A binder for this site on a probable molybdenum cofactor guanylyltransferase from Nitrospirota had to satisfy two kinds of chemistry at once. A stretch of exposed backbone called for hydrogen-bonding partners, while the aromatic and aliphatic side chains around it, interspersed with charged ones, offered an uneven surface to cover.

Target sequence: MDALILAGGENTRFLFHKGLAEIHGKRIIEITLDMLRKYFNKVWISTNSPEKYFYLGLPMIGDIVNVRGPLTGIFSVLACTGVPEIFVTACDMPFISADVVQLIKKNYRGQDAVIPVFNGNPQPLLGIYSSTVRDVIEERILFKTRAMRDLLNDIDVYYLPEQEVLNVDPEGKSFININTREDLKQVTGG

Starting minibinder, 63 residues: MDYKEVLLKIVERFKKEARLIRIKVYGNRLYLYIEPKGGKEIVITFKFSEEELREVLKELEKL

A model of the two together, with the target as the first chain:
């Protein structure tokens, strides 16, 4: 199984790219990549700024349609590579647990997606998407709403129950997003 | 690990359906541009050593 890191465009609201922010001297995308390399044969980066991530030595796919958002990144990798499924991660989740990754993989049985639940909410940017969703995703990015929740309502999702997730990740560290300087301070101790 | 084979498979996948496939090399960076018959240009990039670039370019001549 291959993995995808969604390293989408710059966040102009903040003074840094999410994946390039550092925790204890290591970039978030590097932390994520180091974990993923242990469990996946190939890792792809979805980015329109390949010069920023080129040093990682991974293949990078730009958006193949003129629509921004995580759906476009997932569509682009499925369309270009022809992989039967892809494990998707956001680049702002540096603490993804190996046990959560393996739990998600264990529950993939050919559904359209396997998506964990945390704090009562599906986590669509940490999970598996089958190539069977490619045309559904394309239709949404071209003609419909682009919210990840709306995609999940249209496809066959196995929602990994929160209790099973918490059994392997009791603190929910896998689902910590680093979006602001305050978030970064909270995980670095200040 | 062997992204040369991945690049070659992508080129072969698109060879019949693309209007144009272009490859540009800048140092250790290879840019694959695919112009489909309809839609946006596809850009895929790879990092290769000098030896890997020579091998990839040699294999591409066979396609």
């Amino acid at each position: 199984m291959d993995a995808l890191i969604l390293a989408g465009g710059e966040n102009t609201r903040f003074l840094f790219h999410k994946g390039l922010a550092e925790i204890h001297g290591k970039r978030i995308i590097e932390i994520t990549l180091d974990m993923l390399r242990k469990y996946f044969n190939k890792v792809w980066i979805s980015t329109n700024s390949p010069e920023k991530y080129f040093y990682l030595g991974l293949p990078m796919i730009g958006d193949i349609v003129n629509v921004r958002g995580p759906l476009t990144g997932i569509f682009s990798v499925l369309a270009c590579t022809g992989v039967p499924e892809i494990f998707v991660t956001a680049c702002d989740m540096p603490f993804i647990s190996a046990d959560v990754v393996q739990l998600i993989k264990k529950n993939y049985r050919g559904q359209d997606a396997v998506i964990p639940v945390f704090n009562g909410n599906p986590q669509p940017l940490l999970g598996i998407y089958s190539s069977t969703v490619r045309d559904v995703i394309e239709e949404r990015i071209l003609f419909k709403t682009r919210a990840m929740r709306d995609l999940l309502n249209d496809i066959d999702v196995y929602y990994l129950p929160e209790q099973e997730v918490l059994n392997v990740d009791p603190e929910g560290k896998s689902f910590i997003n680093i979006n602001t300087r305050e978030d970064l301070k909270q995980v670095t101790g200040g | 690990m062997d992204y040369k084979e991945v690049l070659l498979k992508i080129v072969e996948r698109f060879k019949k359906e693309a209007r144009l496939i272009r490859i540009k090399v800048y140092g250790n960076r290879l840019y694959l541009y695919i112009e489909p018959k309809g839609g946006k240009e596809i850009v895929i990039t790879f990092k290769f050593s000098e030896e890997e670039l020579r091998e990839v370019l040699k294999e591409l001549e066979k396609l």

The structures and binding effects described here were computed, and however reasonable they seem, none was measured. In the starting model, the binder's third strand paired with the backbone of target Met60 and Gly62, while its first helix lay against target Lys42, Trp44 and Cys80. Each variant was compared with the baseline, the best design up to that point.

The first variant combined R13I and R29K. Binder Arg13 had donated a hydrogen bond to the backbone of target Ala79, close to the like charge of target Arg134, and binder Arg29 had rested on target Phe54. The pair left a weaker predicted binder, with no reliable placement on the target. Isoleucine cannot make that hydrogen bond, and lysine lacks arginine's flat guanidinium group, so either change could have been responsible.

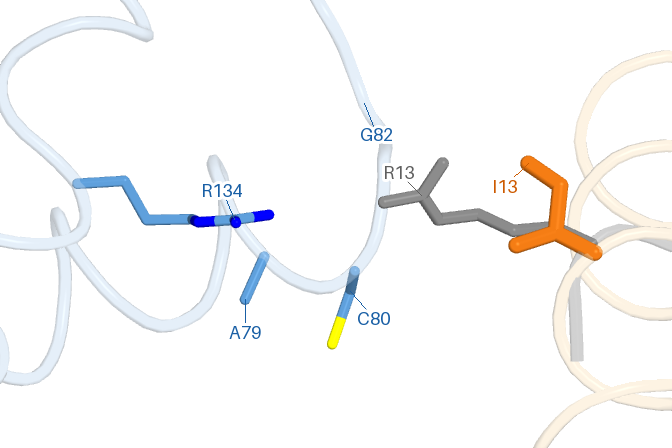
R13I near target Ala79, Cys80 and Arg134, with the old side chain gray, the new one orange and target residues blue. The close-ups each come from a single predicted structure, whose polar contacts are dashed; only those that persist from model to model count as bonds in the text.

K47N shortened a lysine on the binder's third strand that had lain against target Phe54 and Gly57. Following this change, predicted binding was reduced, and the binder's position became uncertain. Lysine's methylene groups can cover an aromatic surface, which the shorter, polar asparagine probably did less well.

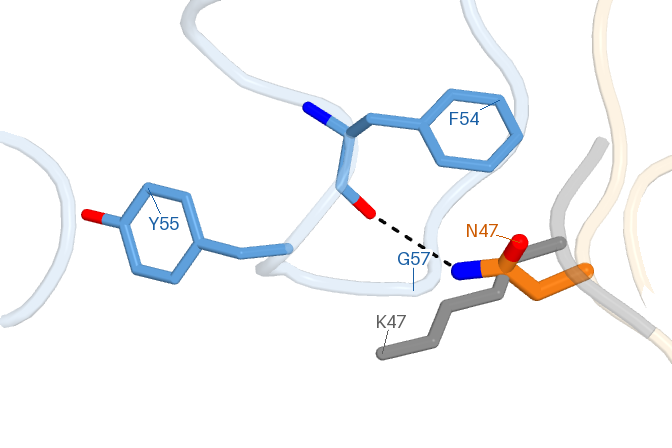
K47N beside target Phe54, Tyr55 and Gly57.

R29Y and I44V altered the binder's contact with target Phe54 and its packing, through Ile44, on target Ile61 and Cys80. Predicted affinity fell below the baseline's, and no dependable bound structure emerged. Valine's missing carbon may have loosened the packing, although the tyrosine could equally have been at fault.

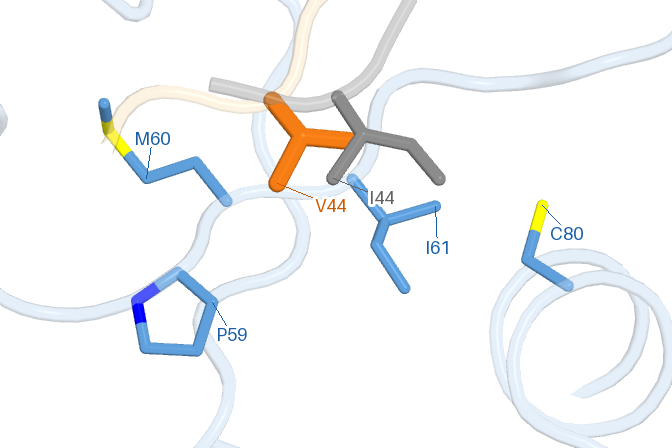
I44V among target Pro59, Met60, Ile61 and Cys80.

I44V was next paired with Y3D, which replaced a tyrosine in the binder's first helix that had packed on target Lys42 and Pro59. The combination made for a weaker binder in the calculation, without a settled orientation. Both changes removed nonpolar surface, but their effects could not be separated.

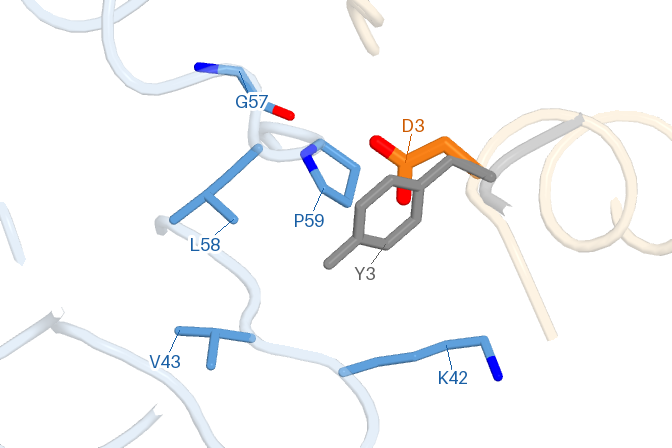
Y3D near target Lys42, Leu58 and Pro59.

R29Y and K47R together changed binder residues that had both leaned on target Phe54, with Lys47 also reaching target Gly57. Following these changes, modelled binding was reduced, and no convincing complex formed. Tyrosine and arginine can each stack on an aromatic ring, so the cause was unclear.

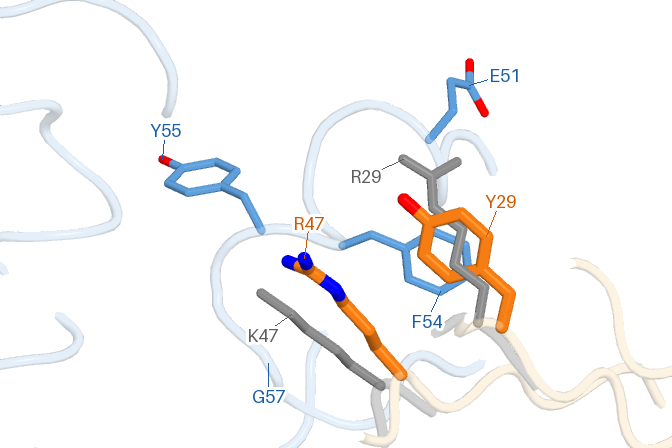
K47R and R29Y around target Glu51, Phe54, Tyr55 and Gly57.

Another variant joined R13K, at the hydrogen bond to target Ala79, with K40A. Binder Lys40 had extended along the target loop from Asp63 to Asn66, hydrogen bonding to the Asp63 backbone and to Asn66. Computed affinity was diminished, and the binding geometry was left unresolved. Alanine could not reproduce those bonds, and lysine may have been an imperfect substitute for Arg13.

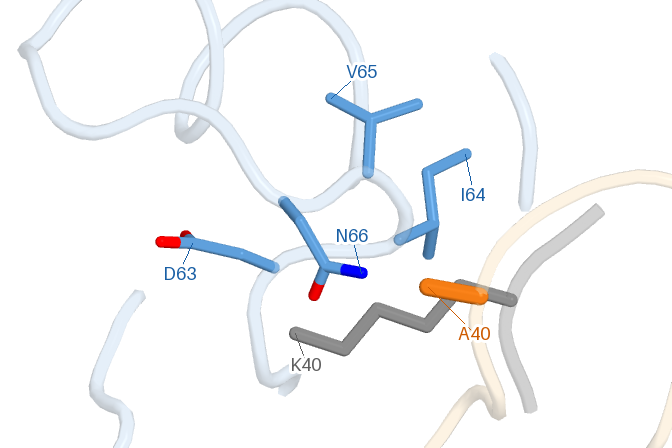
K40A alongside target Asp63, Ile64, Val65 and Asn66.

F46W enlarged the ring with which the binder's third strand met target Pro59. It left the binder weaker by prediction, with no trustworthy placement. Aromatic rings often pack well on proline, but the indole may have been too large for this space.

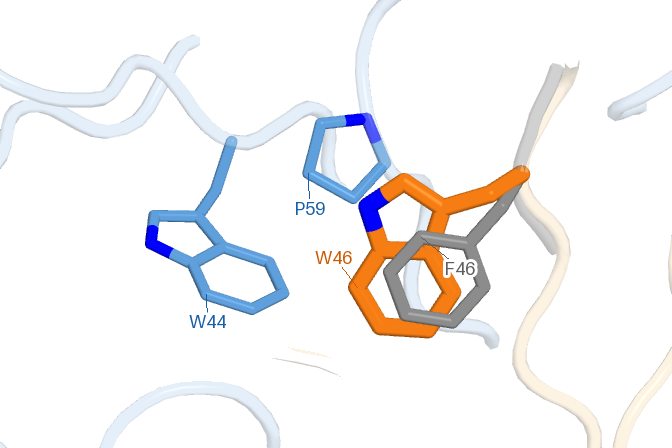
F46W near target Trp44 and Pro59.

T45A trimmed binder Thr45, which had touched target Pro50 and Phe54 while its backbone hydrogen bonded to target Met60. Following T45A, predicted binding was enhanced, and this variant became the baseline. Ala45 kept the backbone bond and packed on Phe54 and Met60, while binder Met1 reached target Asn41. A small side chain may have let the paired backbones settle together without the cost of burying a hydroxyl group.

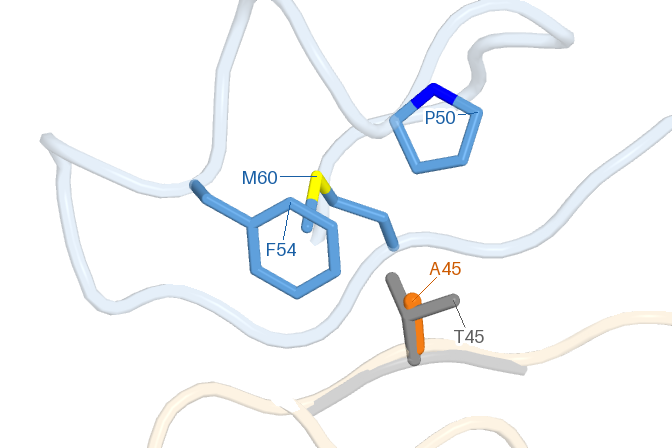
T45A with target Pro50, Phe54 and Met60.

R29W, at the contact with target Phe54, was then combined with V43P, where binder Val43 had shared a backbone hydrogen bond with target Gly62. Predicted affinity stayed about level with the baseline, which was retained. Trp29 covered target Phe54, Gly57 and Met60, and Pro43 met target Asn48 and Pro50. The Gly62 bond survived, as proline can still accept one through its carbonyl. The binder also shifted, with its Val6 exchanging target Lys42 for Thr81 and its Ile10 leaving target Trp44, so gains and losses may have cancelled.

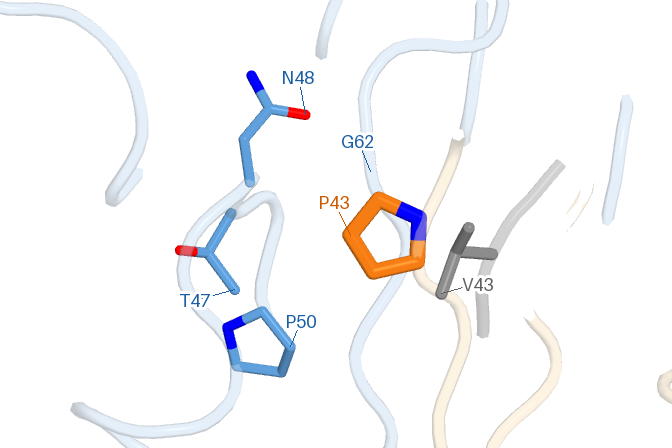
V43P near target Thr47, Asn48, Pro50 and Gly62.

R29W was also made alone, replacing the binder arginine that lay on target Phe54. It left a far weaker predicted binder that could not be placed with confidence. The indole apparently needed an accommodation elsewhere, which Pro43 may have supplied in the preceding variant.

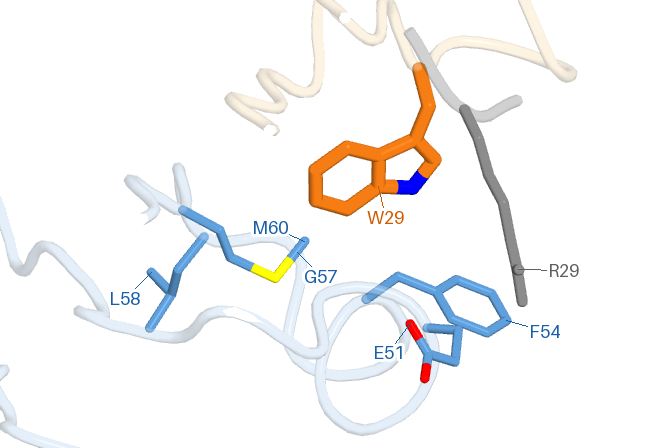
R29W beside target Phe54, Gly57 and Met60.

The same change at the Phe54 contact was paired with R13S, shortening the binder residue that had originally bonded to target Ala79. Following both changes, computed binding was greatly reduced, and the complex was poorly defined. Serine evidently did not compensate for the tryptophan, and any cost of its own was obscured.

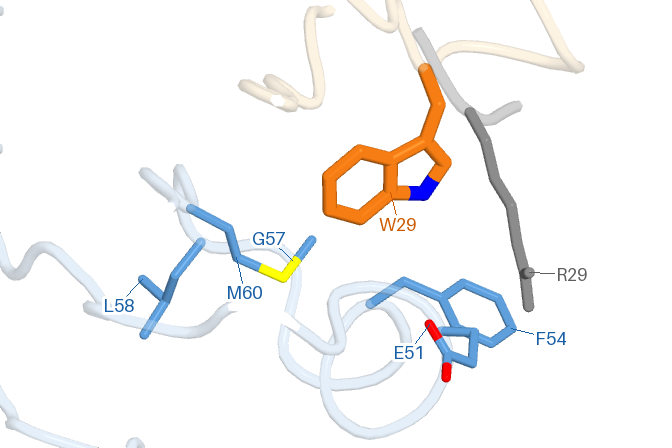
R29W with target Glu51, Phe54, Leu58 and Met60.

R29W was then joined by Y3D, so that binder Arg29 on target Phe54 and binder Tyr3 on target Lys42 and Pro59 were both replaced. Predicted affinity improved greatly, and the pair was carried into the baseline. Asp3 formed a salt bridge with Lys42, and Trp29 spread over target Phe54, Gly57 and Met60. The binder shifted, its Val6 leaving Lys42 and its Ile10 leaving target Trp44, while binder Val6, Ile10 and Phe14 gained target Thr81, Cys80 and Ile64, respectively. The salt bridge may have secured an orientation that suited the indole. Since R29W had fared badly alone, and Y3D had fared worse with I44V, the benefit appeared to depend on the combination.

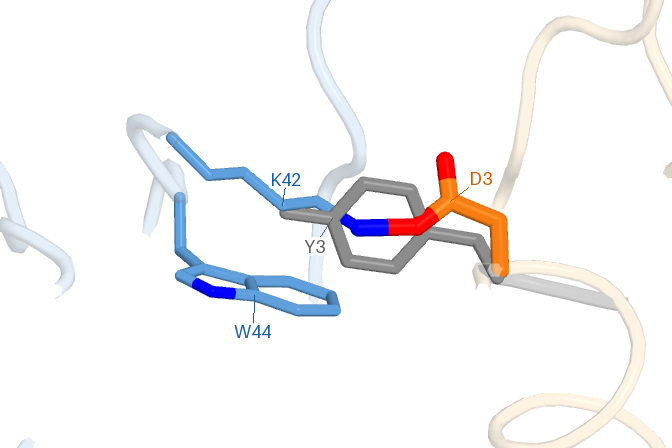
Y3D near target Lys42 and Trp44.

On this baseline, V43P was tried with E61K. Binder Val43 had touched target Pro50 and bonded to the Gly62 backbone, whereas Glu61, in the binder's second helix, had no persistent target contact. The changes left a stronger predicted binder, and both were kept. Pro43 preserved the hydrogen bond and packed on target Asn48, Pro50 and Gly62, with binder Ile42 also meeting Gly62. Binder Lys40 lost its packing on target Asn66 but also drew away from the like charge of target Arg68. The snug proline ring was the likelier contributor, though Lys61, which stayed off the interface, was never tested separately.

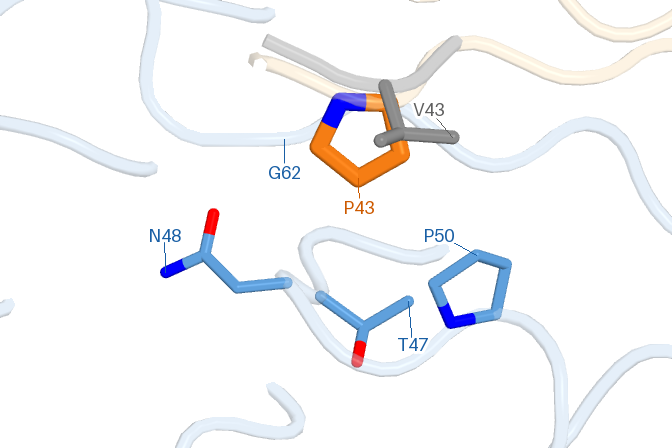
V43P against target Asn48, Pro50 and Gly62.

V6F and P36L came next. Binder Val6 had packed on target Trp44 and Thr81, while Pro36, in a binder loop, had no lasting target contact. Following these changes, predicted binding was reduced. Phe6 added target Lys42 and Val83 to its neighbours, Leu36 only grazed target Ile64, and binder Lys40 regained its bond to the target Asp63 backbone. The added contacts did not explain the decline, though the ring may have been too bulky.

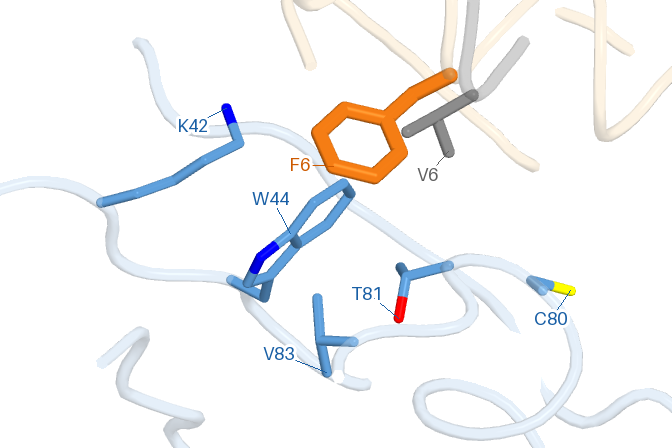
V6F among target Lys42, Trp44, Thr81 and Val83.

V6F alone isolated the replacement of the binder valine lying on target Trp44 and Thr81. Predicted affinity dropped far below the baseline's. Phe6 still touched both residues, along with target Lys42, so the ring may have wedged the helix out of its preferred position. Leu36 seemed to have softened this penalty, for reasons the contacts left unclear.

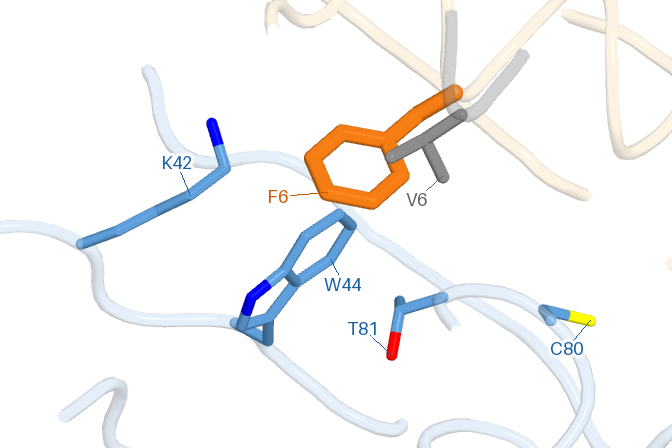
V6F beside target Lys42, Trp44, Cys80 and Thr81.

The best design therefore carried Y3D, R29W, V43P, T45A and E61K. It was predicted to bind far better than the starting design, with a confidently modelled interface.

Final sequence: MDDKEVLLKIVERFKKEARLIRIKVYGNWLYLYIEPKGGKEIPIAFKFSEEELREVLKELKKL

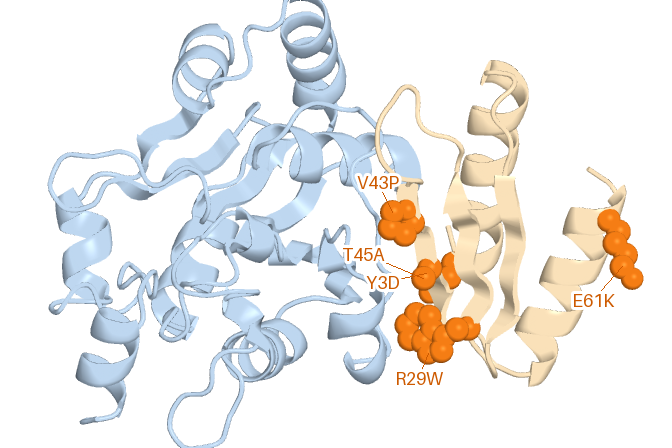
The final complex, with the target pale blue, the binder pale orange and side chains that differ from the start shown as orange spheres.

The predictions favored a binder whose third strand paired with the backbone of target Met60 and Gly62, using a small alanine at position 45 and a compact proline at 43. Nonpolar side chains completed that strand's fit, with Ile42 along target Gly62 to Ile64, Ile44 on target Ile61, and Phe46 on target Trp44 and Pro59. Binder Tyr31 covered target Pro50. A broad indole at binder position 29 suited target Phe54, Gly57 and Met60, and did best alongside an aspartate at position 3 facing target Lys42. The first helix added hydrophobic packing, with Val6 on target Trp44 and Thr81, Ile10 on target Cys80 and Phe14 on target Ile64.

The predictions disfavored phenylalanine at binder position 6, tryptophan at 46, asparagine at 47, and tryptophan at 29 without a supporting change. Replacing Arg13, Lys40 or Ile44 also accompanied weaker predicted binding, but only in combinations that left the cause open. Overall, the models preferred compact side chains where the two proteins lay close, and a large ring only when the rest of the binder could accommodate it.